# Mutations in a nanobody designed against an HTH LytTR-type domain

The target is an HTH LytTR-type domain-containing protein from Bacteroidota.

Target sequence: MQKEKIYIQSQTGISFLDIKDILYCVAEGNYTKIMMTDNSSYIVSKHLKKIEEQLPAPIFFRCHRSWIINLNHVKEMCRNQKHTLIMNNHEAIKLSVRNIAKFRKTIDLCFNSFKN

Starting nanobody, numbered sequentially: QVQLQESGGGLEQAGDSLRLSCAASGLFSILDTMGWFRQAPGKEREFVAYIRRLGGSTYYTNSVKGRFTISRDNAKNTVYLQMNSLKPEDTAVYYCARRSPVVSGRGIRFEIYWGQGTQVTVSS

Predicted starting complex, target first:
């Protein structure tokens, strides 16, 4: 069991979230919604940028101004739908054309780090 | 709960072909890599081939390049190793492997999951 957690304070109190179970984070006004793999969610009174600083790169990828996704929960990439990312919970998240090169570079760095 | 099941091993003559399969259970991500390693008696386990889940890029050790082809069926979570022009030196136990990045502190580390292995024997 990975012991990596993020400590958050939400409107319902303090929670310790397993980073491996975070599906994505999305900006909603002055708040950030953190979606979990079990379909639970948390609303945090912090900007998305502050949450991003606590999450491990390169696995957590800022694919949009308002979205950070966990690449470990991206099932596939559909090219015929303008580079749509399909999450393991079947949600579709669009990767803008501008971010395609950054996304591919990020993926390549992950694979290069596999080389022993 | 990741489990890997190899199949397709056997006894072949030099010059023959053989196809190995590896069916994987559990969830995959675009960051996963699957591949094959082999271990001949008295030798260390060595890399044979990898295929990336995203994009399908393949990598081969030099001794099998041009003879072996790795492929995948992502819908079945299965990878294949097509082994053509077999040589006696290809004799080994072939292991399917899945390598996944996991969070470690503020960075990543890699976990590797192994199958039970399937014997390939090539006689001259």
């Amino acid at each position: 069991m990975q012991k990596e957690k993020i400590y958050i304070q939400s409107q319902t109190g303090i929670s310790f979230l397993d980073i491996k179970d975070i599906l994505y984070c999305v900006a909603e006004g002055n708040y950030t919604k953190i979606m979990m793999t079990d379909n639970s969610s948390y609303i945090v009174s912090k900007h998305l940028k502050k949450i991003e600083e606590q999450l491990p790169a390169p696995i957590f990828f800022r694919c949009h101004r308002s979205w950070i996704i966990n690449l470990n929960h991206v099932k596939e990439m559909c090219r015929n739908q303008k580079h749509t990312l399909i999450m393991n919970n079947h949600e579709a998240i669009k990767l803008s054309v501008r971010n395609i090169a950054k996304f591919r570079k990020t993926i390549d760095l992950c694979f290069n780090s596999f080389k022993n | 709960q990741v489990q890997l099941q190899e199949s397709g091993g056997g006894l072949e003559q030099a010059g023959d072909s053989l196809r190995l399969s590896c069916a994987a259970s559990g969830l995959f991500s675009i960051l996963d890599t699957m591949g094959w390693f082999r271990q001949a008696p008295g030798k260390e386990r060595e890399f044979v081939a990898y295929i990336r889940r995203l994009g399908g890029s393949t990598y081969y050790t030099n001794s099998v390049k041009g003879r072996f082809t790795i492929s995948r069926d992502n819908a079945k979570n299965t990878v294949y190793l097509q082994m053509n022009s077999l040589k006696p030196e290809d004799t080994a136990v072939y292991y399917c492997a899945r390598r996944s990045p996991v969070v470690s502190g503020r960075g990543i580390r890699f976990e590797i999951y192994w199958g039970q292995g399937t014997q390939v024997t090539v006689s001259s």

All structures and mutational effects described here come from computation, not experiment.

## 1. Phe28Ile and Leu31Ser

Computationally, the binder carrying Phe28Ile and Leu31Ser in CDR1 binds far less favorably than the starting design, which remains the template. Originally, Leu31 packs against target Leu71 and Cys110, while Phe28 only grazes the surface. The variant has no reliable pose, possibly because serine cannot supply that hydrophobic contact.

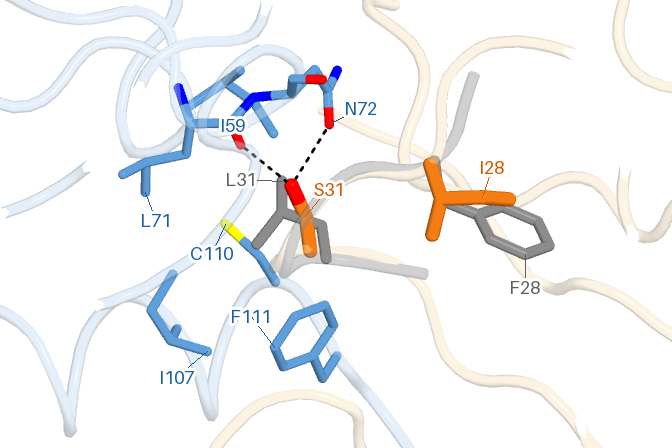
Leu31Ser and Phe28Ile, with old side chains in gray, new ones in orange, and target residues including Leu71 and Cys110 in blue. Here and below, any dashes link polar atoms that lie close in one sampled model; the text goes by what most predictions agree on, which may be fewer bonds.

## 2. Leu31Phe and Arg52Met

The model indicates that Leu31Phe with Arg52Met greatly weakens the interface. In the template, CDR2 Arg52 forms a salt bridge with target Asp108 and lies against Phe111. Methionine lacks the charge, and a ring may crowd Leu31's site, but the variant cannot be placed well enough to check either explanation.

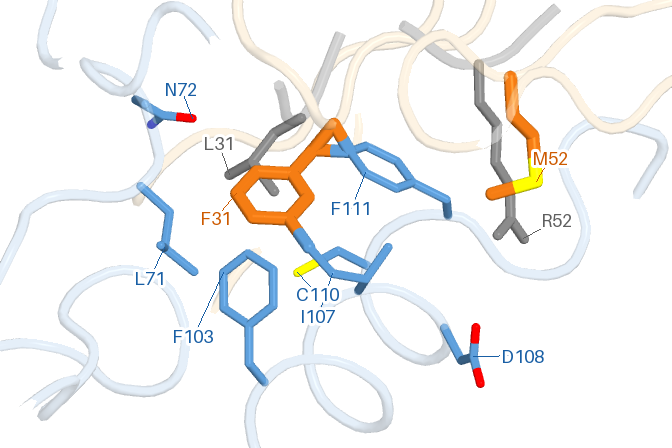
Leu31Phe and Arg52Met with target Leu71, Asp108, Cys110 and Phe111.

## 3. Ser29Phe and Phe110Leu

By the model's reckoning, the Ser29Phe/Phe110Leu variant is a far weaker binder than the template. CDR1 Ser29 sits against target Asn72, whereas CDR3 Phe110 only brushes target Cys110. Phenylalanine may be too bulky at position 29, although the new contacts are unresolved.

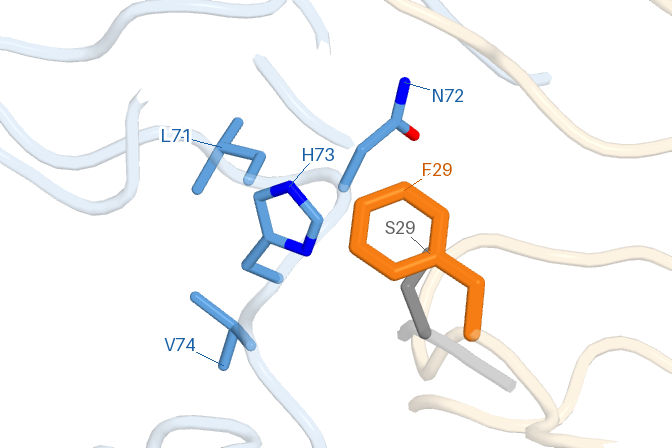
Ser29Phe overlaid on the template pose, with target Leu71 through Val74.

## 4. Ser29Ala and Ile108Lys

Computed binding with Ser29Ala and Ile108Lys is much less favorable than the template's. Alanine removes a hydroxyl beside target Asn72, and lysine introduces charge where CDR3 Ile108 meets nonpolar target Pro58 and Ile59. Either could explain why no dependable pose emerges.

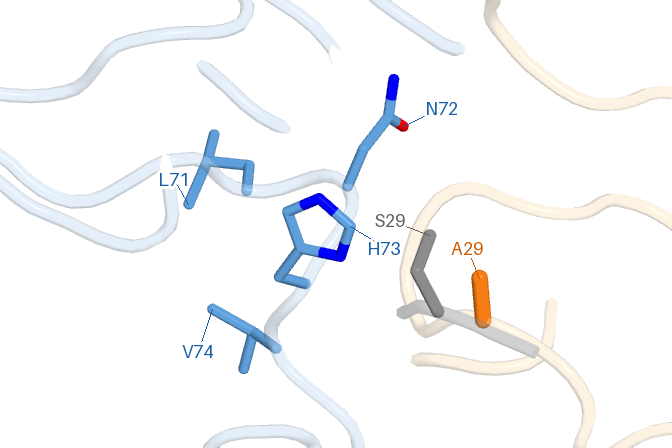
Ser29Ala superimposed on the template pose, with target Leu71 through Val74.

## 5. Arg53Lys and Gly105Glu

The model says Arg53Lys with Gly105Glu severely weakens the interface. CDR2 Arg53 scarcely reaches target Lys75, while the backbone of CDR3 Gly105 hydrogen-bonds to target Glu4. Repulsion between the two glutamates is plausible, but the variant's placement is uncertain.

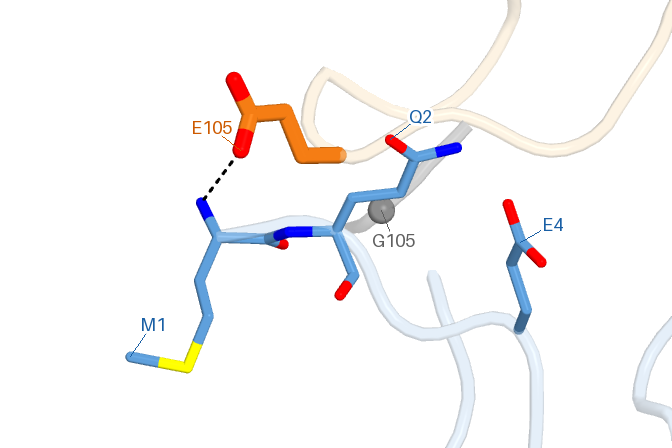
Gly105Glu with target Met1, Gln2 and Glu4.

## 6. Asp32Tyr, Val103Arg and Ile108Trp

The Asp32Tyr/Val103Arg/Ile108Trp variant is predicted to bind far more weakly than the template. CDR1 Asp32 makes little contact, but CDR3 Val103 rests on target Glu4, Ile19 and Pro56, and Ile108 on target Pro58 and Ile59. All three replacements are larger and may not fit; no convincing pose is found.

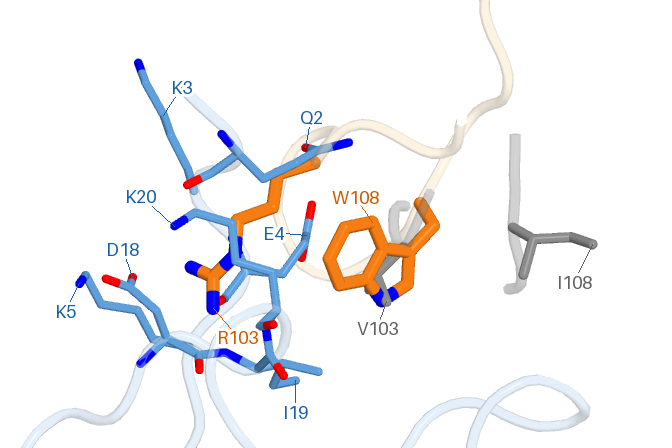
Val103Arg and Ile108Trp overlaid on the template pose, with target Gln2, Glu4 and Ile19.

## 7. Ile30Ala and Leu31Tyr

Computationally, the binder carrying Ile30Ala and Leu31Tyr compares very unfavorably with the template. CDR1 Ile30 shares a backbone hydrogen bond with target Val74 and packs against Val74, Glu76, Phe103 and Ile107. Alanine would probably forfeit much of this packing, while tyrosine adds bulk next door. The resulting geometry is unresolved.

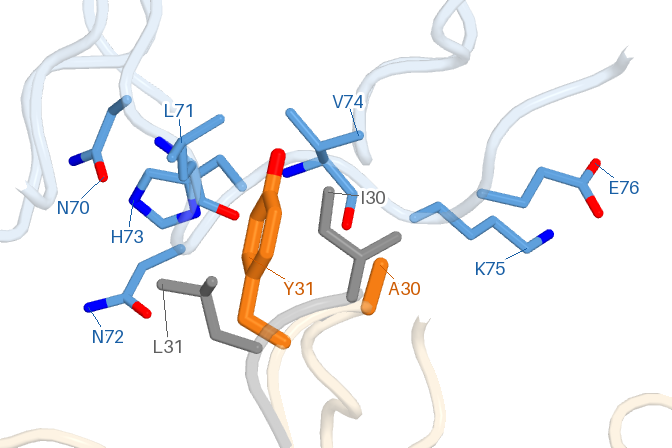
Ile30Ala and Leu31Tyr laid onto the template pose, with target Asn70 through Glu76.

## 8. Leu31Trp and Gly105Tyr

According to the model, Leu31Trp with Gly105Tyr sharply weakens the interface. Large rings replace the leucine against target Leu71 and Cys110 and the glycine beside target Glu4, leaving no trustworthy pose. Together with variants 2 and 7, this suggests that position 31 tolerates aromatics poorly.

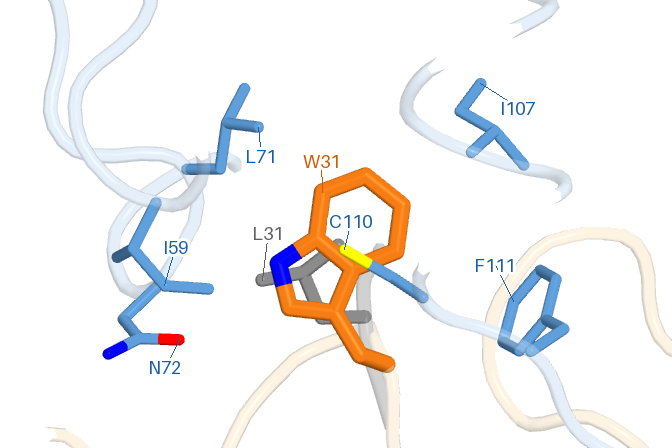
Leu31Trp with target Leu71, Ile107 and Cys110.

## 9. Ser29Met and Pro101Lys

By the model's estimate, the Ser29Met/Pro101Lys variant is a much weaker binder than the template. Both original residues contact target Asn72, CDR3 Pro101 through a backbone hydrogen bond. Longer side chains or the loss of proline's rigidity might disturb this junction, though the variant cannot be reliably positioned.

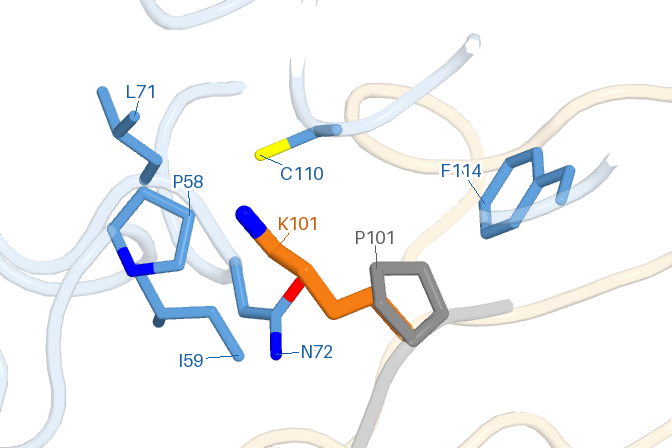
Pro101Lys overlaid on the template pose, with target Ile59, Asn72 and Cys110.

## 10. Ser29Pro and Ser104Gly

With Ser29Pro and Ser104Gly, computed binding falls far below the template's. Proline removes a hydroxyl and a backbone NH beside target Asn72, while glycine may loosen CDR3 where Ser104 skims target Glu4. Without a credible pose, the cause remains open.

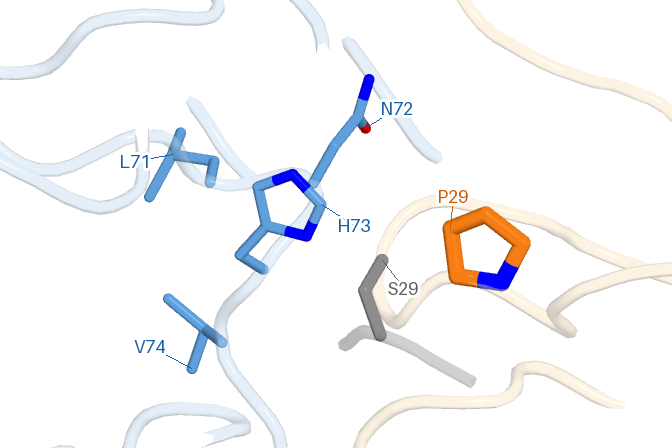
Ser29Pro with target Leu71 through Val74.

## 11. Ser29His and Arg99Leu

The model indicates that Ser29His with Arg99Leu greatly weakens the interface, so the starting design remains the template. Ser29 adjoins target Asn72, and CDR3 Arg99 lies against target Phe114. The new contacts are undetermined, but the repeated losses suggest a preference for serine at position 29.

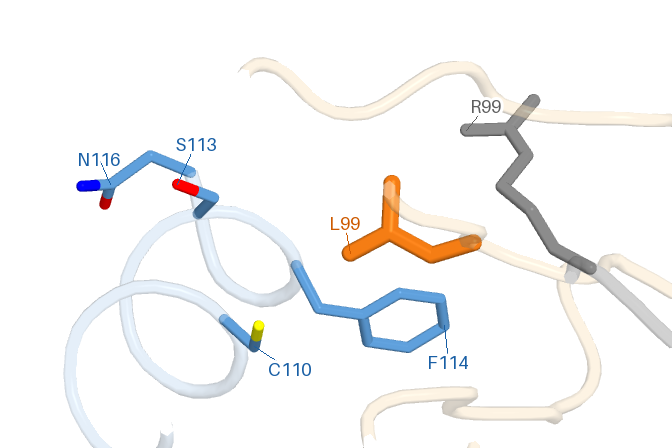
Arg99Leu with target Cys110, Ser113, Phe114 and Asn116.

## 12. Leu54Phe and Val103Ala

By the model's reckoning, the Leu54Phe/Val103Ala variant is a stronger binder than the template, which it replaces. In CDR2, Phe54 keeps leucine's contacts with target Met77 and Ile107 and adds target Phe103 and Phe111. Binder Ala103 retains only target Pro56, giving up Glu4, Ile19 and a backbone hydrogen bond to Gln2. The aromatic packing plausibly outweighs these losses, although neither mutation is tested alone.

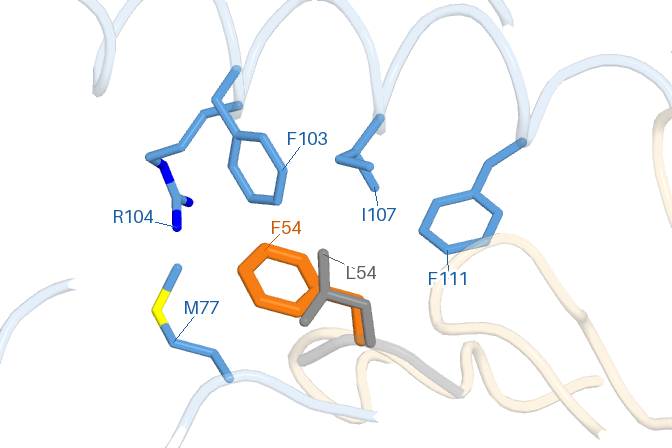
Leu54Phe with target Met77, Phe103, Ile107 and Phe111.

## 13. Leu31Ile

Computationally, the binder carrying Leu31Ile binds more favorably and becomes the template. Isoleucine keeps target Leu71, Asn72 and Cys110 but releases Ile107. Binder Ser29 gains a hydrogen bond to the target Leu71 backbone, while Phe54 and Tyr59 lose target Phe103 and Lys115, respectively. The gain belongs to this single mutation: branching closer to the backbone may seat CDR1 better without changing side-chain size.

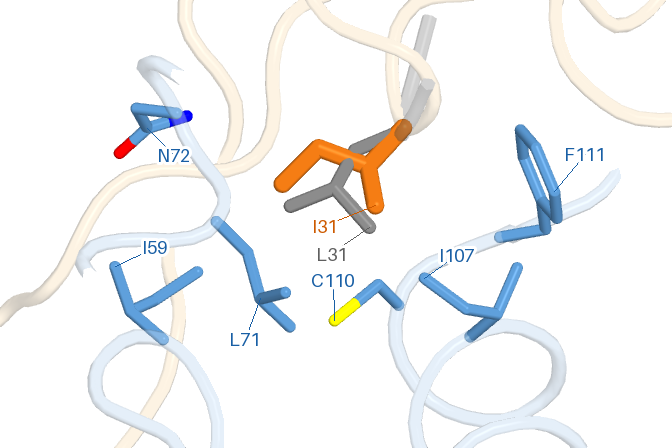
Leu31Ile with target Leu71, Asn72, Ile107 and Cys110.

## 14. Phe28Leu and Gly105Thr

The model says Phe28Leu with Gly105Thr strengthens the interface, and both enter the template. Position 28 remains marginal, brushing target Val74, Lys75 and Asn88. Gly105 by now only grazes target Met1, whereas Thr105 packs against target Glu4 and makes a backbone hydrogen bond to it.

Binder Ser104 also bonds to Glu4, Ala103 shifts from target Pro56 to Phe60, and binder Tyr59 regains target Lys115. Better anchoring of CDR3 is a plausible explanation, though the pair is not separated.

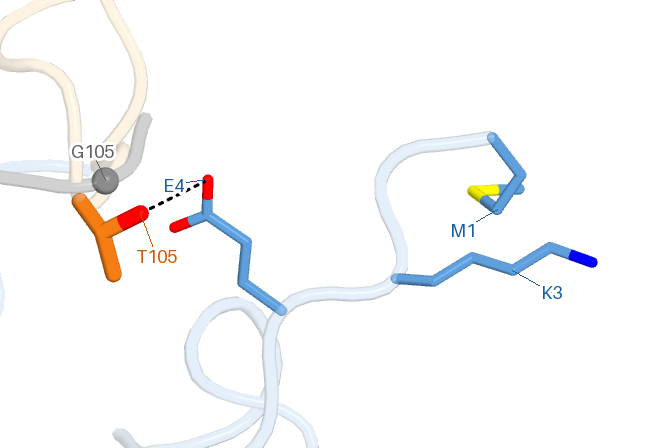
Gly105Thr with target Met1, Lys3 and Glu4.

## 15. Ile108Ala and Arg109Glu

The Ile108Ala/Arg109Glu variant is predicted to bind about as well as the template and is not carried forward. Ile108 loses its packing against target Pro58, and Arg109 its faint contact with target Gln2; neither replacement engages steadily. A new salt bridge from binder Arg106 to target Glu4 may compensate, or the lost contacts may matter little.

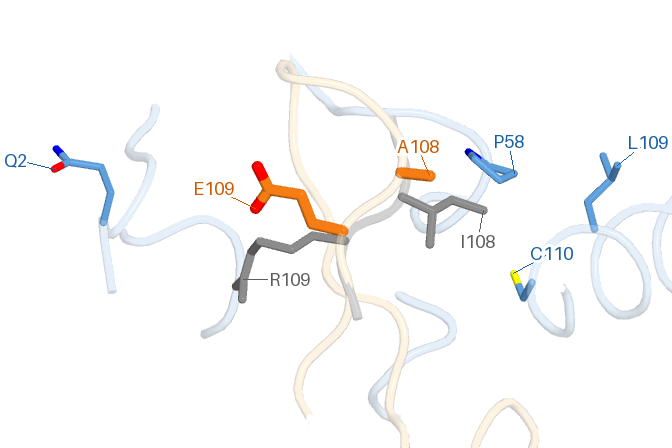
Ile108Ala and Arg109Glu with target Gln2, Pro58, Leu109 and Cys110.

## 16. Pro101Trp and Ile108Leu

Computed binding with Pro101Trp and Ile108Leu is far less favorable than the template's. Trp101 preserves proline's contacts with target Asn72 and Cys110 and adds a hydrogen bond to the Cys110 backbone. Leu108 keeps target Pro58 and adds Ile59 and Leu109. Binder Ile30 loses target Ile107, but the contacts do not readily explain so large a decline.

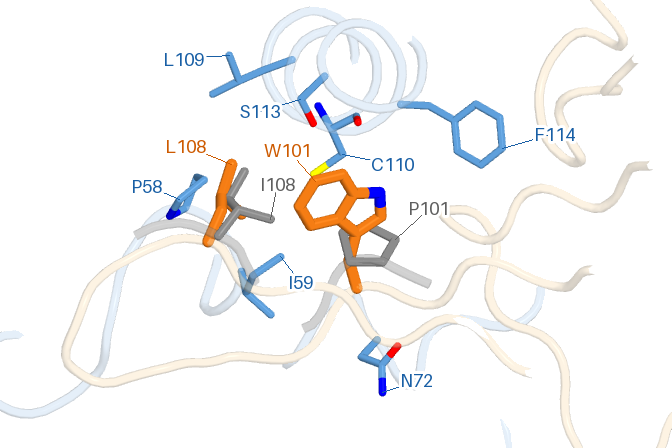
Pro101Trp and Ile108Leu with target Pro58, Ile59, Asn72, Leu109 and Cys110.

## 17. Ile30Phe, Tyr59Trp and Thr105Phe

According to the model, Ile30Phe, Tyr59Trp and Thr105Phe together strengthen the interface, giving a new template. Phe30 keeps the backbone bond to target Val74 and the packing against Val74, Phe103 and Ile107, while exchanging Lys75 and Glu76 for nonpolar Leu71. Binder Phe105 holds target Glu4 and extends to Lys5, Ile19 and Pro56.

Binder Ile108 and Phe110 gain target Leu109 and Cys110, respectively. Conversely, Trp59 leaves target Lys115, Ile31 leaves target Asn72, and Arg52 loses its salt bridge. Broader hydrophobic packing appears to outweigh these losses.

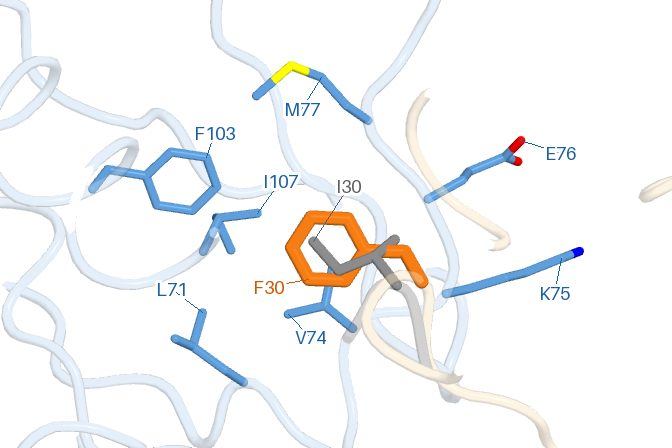
Ile30Phe with target Leu71, Val74, Phe103 and Ile107.

## 18. Ser29Glu and Phe54Ile

By the model's estimate, the Ser29Glu/Phe54Ile variant is a far weaker binder than the template. There, Ser29 hydrogen-bonds to the backbone of target Leu71 and Val74, and Phe54 rests on target Met77 and Phe111. Glutamate's side chain cannot donate such bonds, and isoleucine has less reach. Either might explain the absence of a reliable pose.

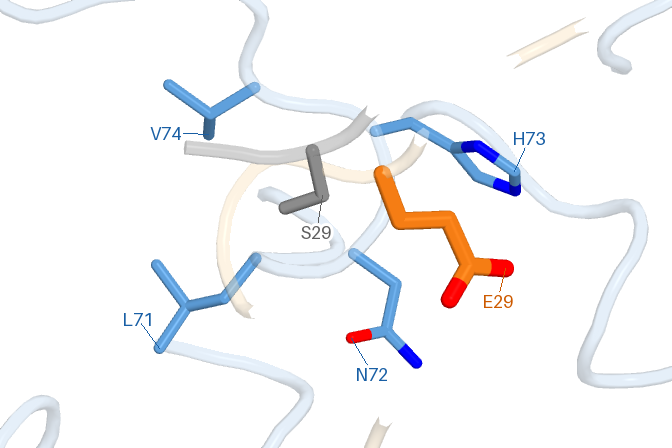
Ser29Glu with target Leu71 through Val74.

## 19. Arg99Lys and Phe105Thr

Computationally, the binder carrying Arg99Lys and Phe105Thr binds less favorably than the template. Lys99 moves arginine's hydrogen bond from the backbone of target Asn112 to that of Ser113 and contacts Phe114. Thr105 gives up target Glu4, Lys5 and Ile19 and merely brushes Pro56. Binder Phe110 gains target Asn112, while Ser29 loses its bond to target Val74. Read with variant 17, this suggests that phenylalanine suits position 105 better than threonine.

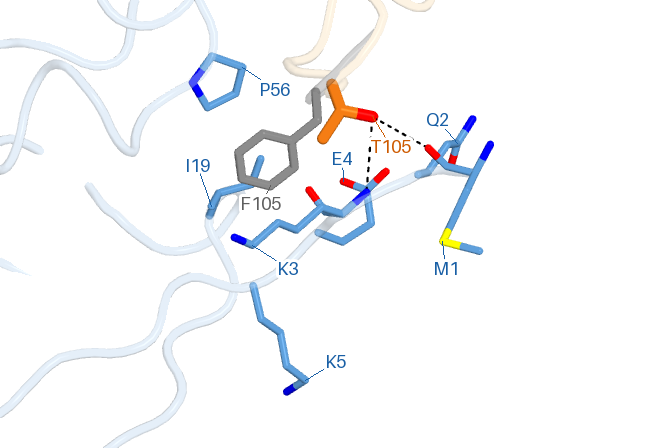
Phe105Thr with target Glu4, Lys5, Ile19 and Pro56.

## Final design and target preferences

Variant 17 is the best overall, with a confidently modelled interface and far better predicted binding than the start. It carries Phe28Leu, Ile30Phe, Leu31Ile, Leu54Phe, Tyr59Trp, Val103Ala and Gly105Phe.

Final sequence: QVQLQESGGGLEQAGDSLRLSCAASGLLSFIDTMGWFRQAPGKEREFVAYIRRFGGSTWYTNSVKGRFTISRDNAKNTVYLQMNSLKPEDTAVYYCARRSPVASFRGIRFEIYWGQGTQVTVSS

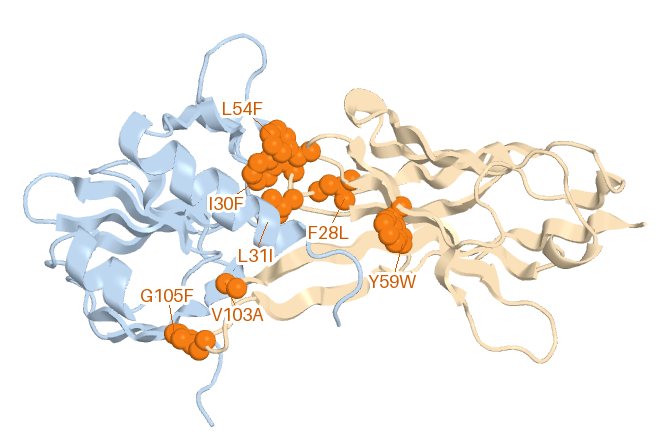
The final complex, with the target pale blue, the binder pale orange and the mutated side chains as orange spheres.

The predictions favor hydrophobic side chains matched to each site: phenylalanine at binder position 30 against target Leu71, Val74, Phe103 and Ile107; isoleucine at 31 against target Leu71 and Cys110; phenylalanine at 54 against target Met77 and Phe111; and phenylalanine at 105 across target Glu4, Lys5, Ile19 and Pro56. Around these, they favor retaining Ser29 to bond with the target backbone and Pro101 beside target Asn72. Alanine suffices at 103, and the salt bridge to target Asp108 appears dispensable.

The predictions disfavor replacing Ser29 or Pro101, placing serine or aromatics at 31, and introducing charge at 103, 105 or 108. Only Leu31Ile is tested alone, so the other preferences are inferred from combined mutations.